# Reading a nanobody interface on PilZ

The target is the pilus assembly protein PilZ from Halomonadaceae: MTGDSMRDTSEKRDFIRMHVDTVIELFEDGSDQRMEGRCVDLSATGMAVEMERELAEGQRVHTSLPSNNPDFPPFETVSSVLRSEPIEGGRWRVGLRIEEVKR

The starting binder is a nanobody of 121 residues: QVQLVESGGGLVQAGGSLRLSCAASGFTGRILAMHWYRQAPGKEREWVAAIDVILDTTHYADSVKGRFTISRDNAKNTVYLQMNSLKPEDTAVYYCNVLLVTSRGLLEDYWGQGTQVTVSS

Predicted complex (target, then binder):
């Protein structure tokens, strides 16, 4: 049994996440300072973003995932931070719960 | 109600090809991503391929890369899975899953009922 494998993804079979790895822009509610991260996971209930700083649990954030499809506007959300976990290289994996998809 | 209807499954000899279709209807809103999964008897469901509509990109599980191709037809809200060089281990029920944004701004996903693919040796 491998540690990387099917077991965790198999156990999550009711929620299937979109495989993404792309740049996403964020800003905290009440701030005009834009942050950049990489969206590494997107599902019906949330997303995971890898970025250079943690965000506080419960913080509202606005996200924008740019569109490469002319028939589709940018994917923008209002989300809340579920957790921030340190990862390699002084970076953080920030879990977001999607509260609303804008527009 | 949202409906996903898979078709195109069947019995084929190893080395053969099949093309699966999944037509989505009965929704208001926008499709964000479309997926194919499969489940063999006695096994857990596994992801096969995805098309990310907003990023206009495709992704594949290692076990099918180079043999399967996912594509879509926006005008018909239909996703396809072209399966070439089929092997007996590809035998499974294939399910379509759609992640969409509803007109009320909710993110929801839906599953089809599945189509059987059987590859004989």
């Amino acid at each position: 049994m491998t540690g990387d494998s099917m077991r965790d993804t198999s156990e999550k079979r009711d929620f299937i996440r979109m495989h993404v790895d792309t740049v996403i822009e964020l800003f905290e509610d009440g701030s005009d300072q834009r942050m950049e991260g990489r969206c590494v996971d997107l599902s019906a209930t949330g997303m995971a973003v890898e970025m250079e700083r943690e965000l506080a649990e419960g913080q509202r954030v606005h996200t924008s995932l740019p569109s490469n499809n002319p028939d589709f506007p940018p994917f923008e959300t209002v989300s809340s931070v579920l957790r921030s976990e340190p990862i390699e290289g002084g970076r953080w994996r920030v879990g977001l719960r999607i509260e609303e998809v804008k527009r | 109600q949202v409906q996903l209807v898979e078709s195109g499954g069947g019995l084929v000899q190893a080395g053969g090809s099949l093309r699966l279709s999944c037509a989505a209807s009965g929704f208001t809103g926008r499709i964000l991503a479309m997926h194919w999964y499969r489940q063999a008897p006695g096994k857990e469901r596994e992801w096969v391929a995805a098309i990310d509509v907003i990023l206009d990109t495709t992704h594949y599980a290692d076990s099918v890369k180079g043999r399967f191709t996912i594509s879509r037809d926006n005008a018909k809200n239909t996703v396809y899975l072209q399966m070439n060089s089929l092997k007996p281990e590809d035998t499974a029920v294939y399910y379509c899953n759609v992640l969409l944004v509803t007109s009320r701004g909710l993110l929801e996903d839906y599953w089809g009922q599945g189509t059987q693919v059987t590859v004989s040796s």

The site combines target strand residues, including Leu42, Phe75 and Val101, with loop residues such as Ile16, Met18, Ala44 and Phe72. Initially, the nanobody's CDR1 lies near target Met18 and Phe75, CDR2 reaches Val20 and the stretch from Leu65 to Phe75, and CDR3 meets Ala44 and Val101.

Numbering runs sequentially along each chain and follows no antibody scheme. All structures and outcomes here are computed, and none has been tested by experiment. Each step alters the current lead, the best design so far, and is compared with it.

## The CDR1 and CDR3 side

Step 1 introduces Leu32Phe/Gly105Arg/Asp109Glu, and the variant is expected to be a stronger binder. In CDR1, Leu32 reaches only target Phe75, whereas the phenylalanine ring also meets Met18, Leu42 and Phe72, a hydrophobic group suited to a broad aromatic. In CDR3, Arg105 keeps the backbone hydrogen bond to target Val101 and adds a salt bridge to Glu100, despite the nearby positive charge of target Arg103. The longer Glu109 reaches target Phe15 and hydrogen bonds to the backbone of Ile16. All three enter the current lead, with their separate contributions unknown.

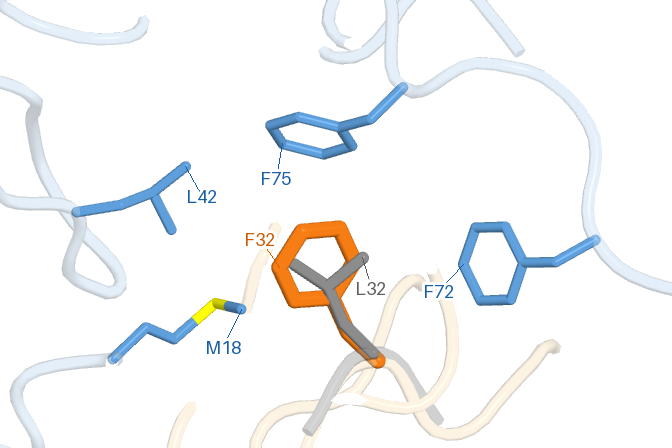
Leu32Phe beside target Met18, Leu42, Phe72 and Phe75, with the old side chain gray, the new one orange and target residues blue. Throughout, dashed lines are the polar contacts of just the one model drawn; the text counts only contacts that most of the models share.

Step 2 tries His35Leu in CDR1, with a negative predicted effect. Histidine rests against target Ile16, which leucine only grazes, and binder Phe32 loses target Phe72. The flat ring may fit this spot better than a branched chain, so histidine stays.

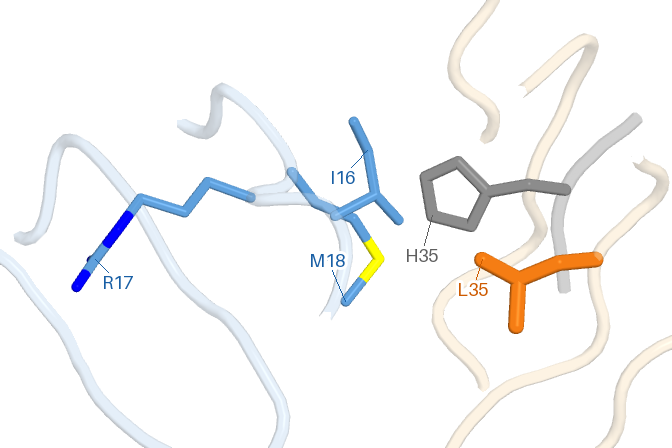
His35Leu with target Ile16, Arg17 and Met18.

## CDR2 and its neighbours

Step 3, Phe32Leu/Asp52Thr/Ile54Leu, is predicted to be tolerated, with no clear gain or loss. Leu32 falls back to target Phe75 alone, Thr52 touches Met18 as aspartate does, and Leu54 keeps Leu65 and Ser67 while releasing Phe72 and Phi75's ring. New contacts elsewhere, such as binder Leu99 with target Leu42, may compensate. The current lead is unchanged.

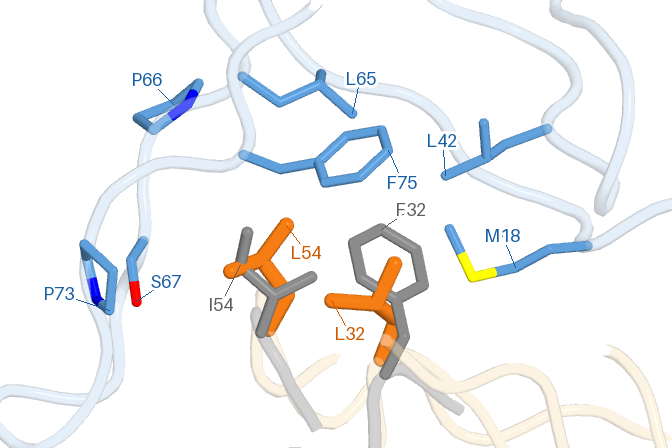
Ile54Leu and Phe32Leu among target Met18, Leu42, Leu65, Ser67 and Phe75.

Step 4 makes Val53Trp/Thr57Leu, which is predicted to be advantageous. Position 53 trades a backbone hydrogen bond to target Asn69 for contact with Phe72, an aromatic partner for the large indole. Leu57 brushes target Val20, where threonine has no lasting contact. The pose also shifts, moving binder Ile54 from target Leu65 to Leu42 and taking binder Phe32 away from Phe72, so the gain may reflect the whole rearrangement. Both substitutions are carried forward.

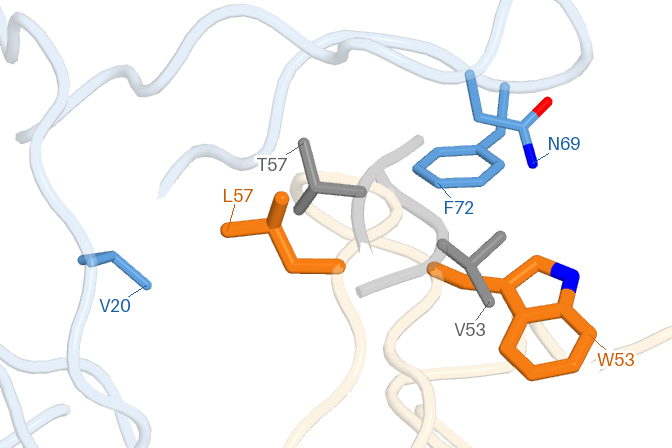
Val53Trp and Thr57Leu with target Val20, Asn69 and Phe72.

In step 5, Asp52Tyr/Asp56Gln/His59Phe is expected to be a much weaker binder. In the current lead, Asp52 and His59 both touch target Met18, while Asp56 has no stable partner. The variant cannot be placed reliably, so its contacts are unknown. Crowding around that methionine is one possibility, and the set is dropped.

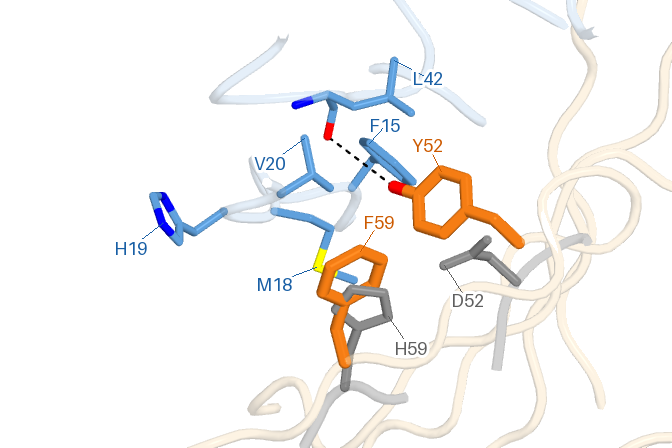
Asp52Tyr and His59Phe near target Met18, His19 and Val20.

Step 6 combines Ile54Leu/His59Phe/Leu107Tyr, and the predicted effect is strongly negative. The original residues cover target Leu42 and Phe75, Met18, and Ala44, respectively, but the variant has no trustworthy binding geometry and is discarded. Leu54 appears in the tolerated set of step 3, which casts suspicion on the new aromatics, although the pose has since changed.

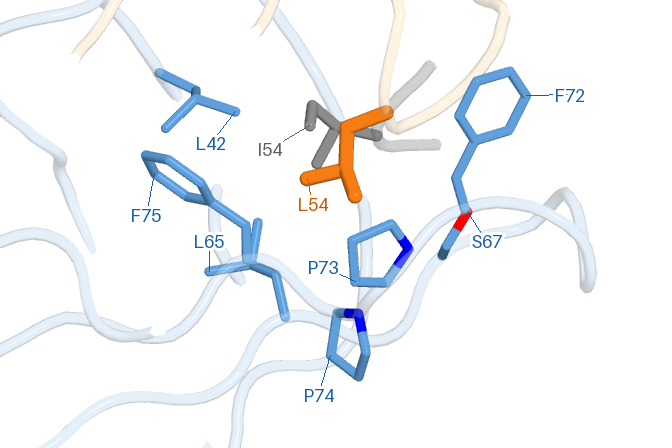
Ile54Leu with target Leu42, Leu65, Phe72 and Phe75.

Step 7 pairs Ile54Lys/Arg105Pro and is predicted to be severely damaging. No dependable complex emerges, so any explanation is inference. Lysine brings a charge to a position that faces hydrophobic target Leu42 and Phe75. Proline cannot form the salt bridge to target Glu100, and it lacks the amide hydrogen that backbone pairing with Val101 may need. Neither is kept.

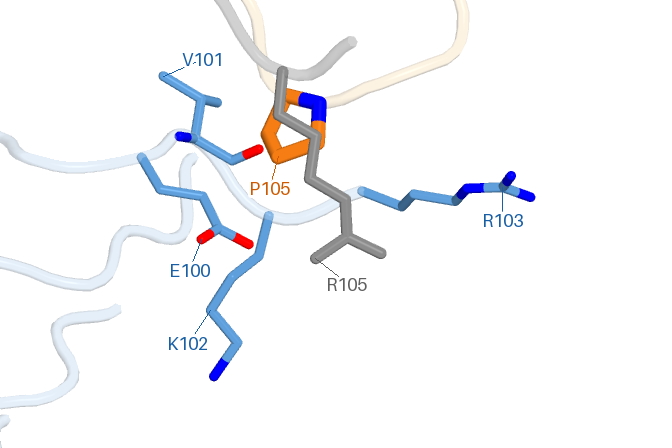
Arg105Pro, laid onto the earlier design's pose, beside target Glu100, Val101 and Arg103.

With Arg30Ile/Asp52Glu/His59Leu in step 8, much weaker binding is expected. Arg30 in CDR1 lies along target Pro73 and Phe75 and hydrogen bonds to the Pro73 backbone, something an isoleucine side chain cannot do. The other two substitutions disturb partners of target Met18. With the variant's placement uncertain, blame cannot be divided, and the current lead stands.

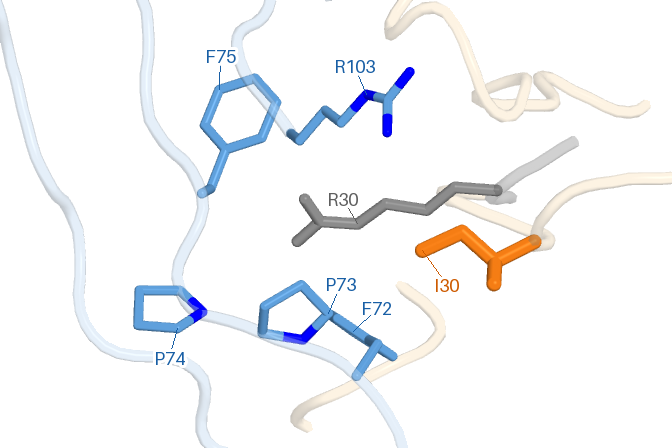
Arg30Ile, laid onto the earlier design's pose, near target Pro73 and Phe75.

## Around target Met18 and Phe15

Step 9 tests Asp52Phe/Trp53Leu/Leu99Met, with a large negative predicted effect. Phe52 extends from target Met18 to Val20, Leu53 retains Phe72 and regains the backbone bond to Asn69, and Met99 in CDR3 exchanges Phe15 for Met18 and Ser43. The pose shifts, and binder Ile54 loses target Leu42. The added bulk may displace the nanobody, though the contacts alone do not explain so large a loss. The variant is set aside.

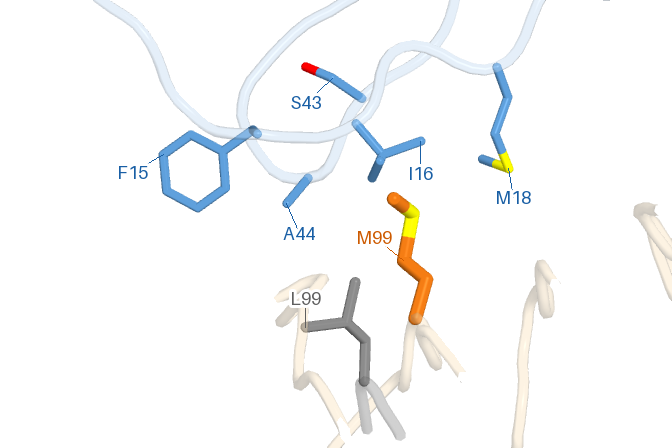
Leu99Met among target Phe15, Met18, Ser43 and Ala44.

For step 10, Ile31Phe/Ala33Ser/Ser103Gly, the predicted effect is positive. None of the old residues holds a steady contact, and Phe31 makes none either. Ser33 just reaches target Met18, and Gly103 just reaches target Val101. Binder Arg104 gains a salt bridge to target Glu100, perhaps because glycine lets CDR3 bend differently. The direct contacts explain little, but all three join the current lead.

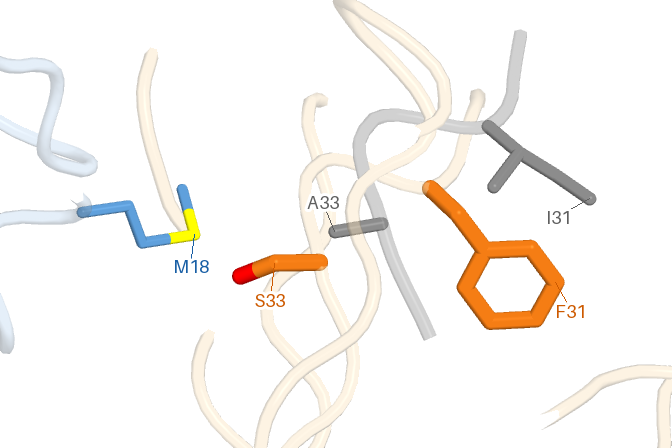
Ala33Ser and Ile31Phe with target Met18.

Step 11 makes the single substitution Asp52Asn and is expected to give a weaker binder. Asparagine still touches target Met18, yet binder Phe32 loses Met18 and binder Ile54 loses Leu42. Since the side chains are similar in size, altered charge or hydrogen bonding may reposition the loops. Aspartate is retained.

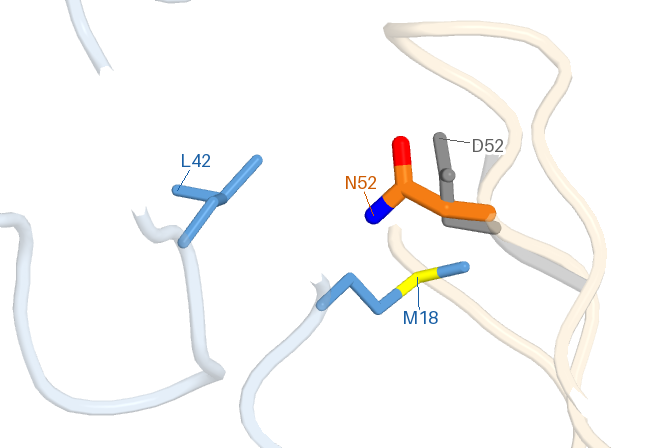
Asp52Asn beside target Met18 and Leu42.

Step 12, Glu109Asp, leaves predicted binding about the same. Glu109 by now forms a salt bridge with target Arg13, while the shorter aspartate loses it and only skims Phe15. That bridge therefore seems to add little, as is common for exposed ion pairs. The current lead keeps glutamate.

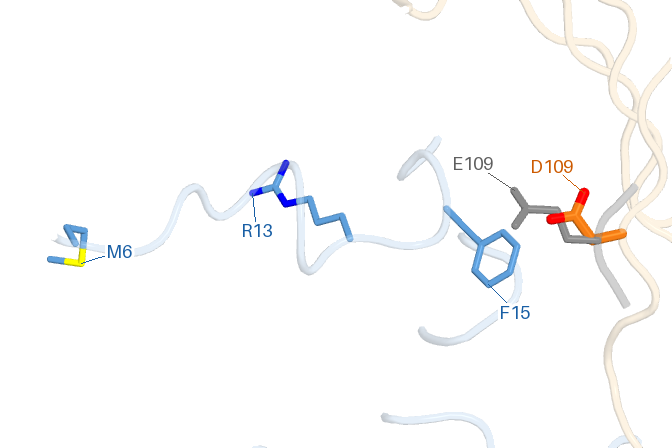
Glu109Asp with target Arg13 and Phe15.

In step 13, Leu55Tyr/His59Tyr/Leu99Ser is predicted to be highly damaging. The tyrosines keep their predecessors' target partners, Val20 and Thr22 for position 55 and Met18 for position 59. Ser99 gives up target Phe15, and as the pose shifts, binder Leu107 loses it too. Uncovering this ring could be costly, as could fitting in the larger tyrosines. Nothing is carried forward.

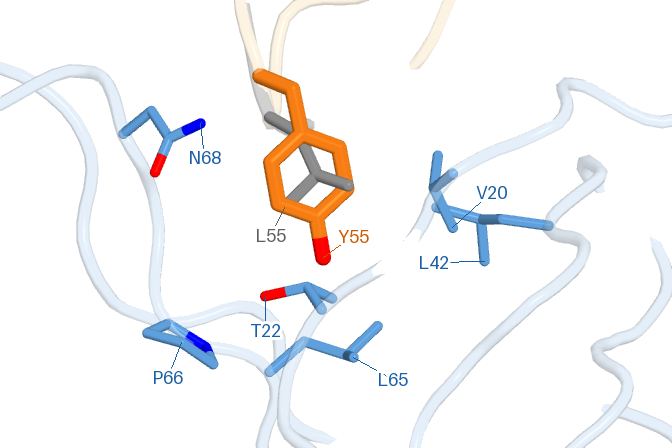
Leu55Tyr near target Val20, Thr22 and Leu65.

Step 14 tries Asp52Met alone, and the result is expected to be a far weaker binder. Methionine keeps target Met18 and adds Leu42, but binder Phe32 and Ile54 lose those residues, respectively. A long side chain here seems to compete with its own neighbours, which would also fit the sets containing Tyr52, Glu52 and Phe52. Aspartate stays.

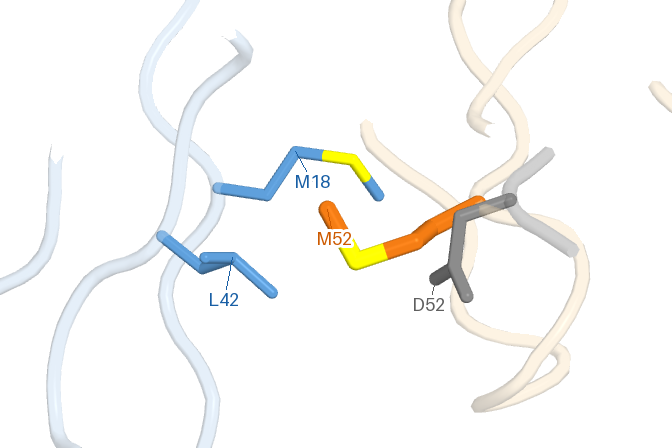
Asp52Met beside target Met18 and Leu42.

Step 15 brings Leu57Val/Leu99Glu, for which the predicted effect is negative. The shorter Val57 no longer reaches target Val20. Glu99 still meets target Phe15, but a carboxylate is a poorer partner than leucine for a nonpolar ring. Either could account for the loss, and both leucines remain.

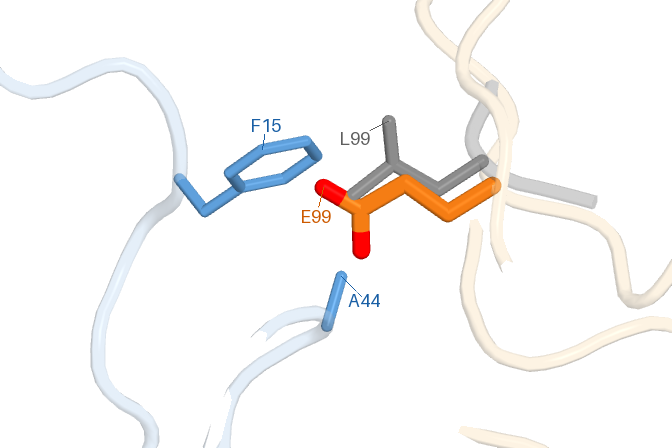
Leu99Glu with target Phe15 and Ala44.

## CDR3 at target Ala44

Step 16, Leu107Ile, is predicted to be advantageous. The side chain keeps target Ala44 and exchanges Phe15 for Val101 as the pose shifts. Isoleucine branches closer to the backbone, which may suit the space between these small hydrophobic residues. The substitution is adopted.

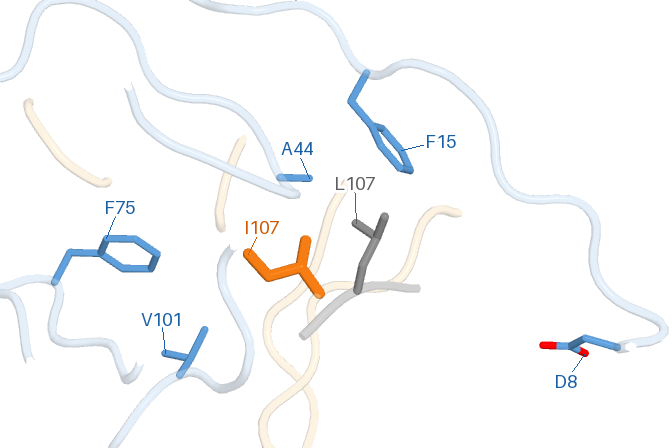
Leu107Ile among target Phe15, Ala44, Phe75 and Val101.

## What the predictions favor on PilZ

The best design overall comes from step 16 and carries Ile31Phe/Leu32Phe/Ala33Ser/Val53Trp/Thr57Leu/Ser103Gly/Gly105Arg/Leu107Ile/Asp109Glu. Its interface is modelled with confidence, and it is expected to be a much stronger binder than the start.

Its sequence is: QVQLVESGGGLVQAGGSLRLSCAASGFTGRFFSMHWYRQAPGKEREWVAAIDWILDLTHYADSVKGRFTISRDNAKNTVYLQMNSLKPEDTAVYYCNVLLVTGRRLIEEYWGQGTQVTVSS

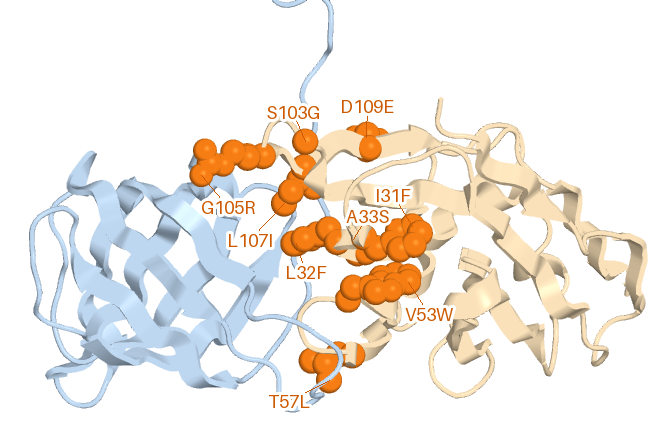
The final complex, with the target pale blue, the binder pale orange and side chains that differ from the start as orange spheres.

The predictions favor close hydrophobic coverage of the site. Binder Phe32 and Ile54 share target Leu42 and Phe75, Trp53 meets Phe72, and Leu55 and Leu57 cover Val20. In CDR3, Leu99 lies against target Phe15 and Ile107 spans Ala44 and Val101. Binder Arg105 supplies a salt bridge to target Glu100 and backbone pairing with Val101, while position 109 accepts either acidic residue. Many of these preferences come from combined substitutions, whereas isoleucine at 107 and histidine at 35 are supported by single ones.

Around target Met18, the predictions favor a short side chain at binder position 52, with aspartate preferred to asparagine and especially to methionine. His59 is best left alone, since every set replacing it fares far worse, though it is never changed in isolation. With the same caution, avoid lysine at 54, proline at 105, and polar or charged residues at 99.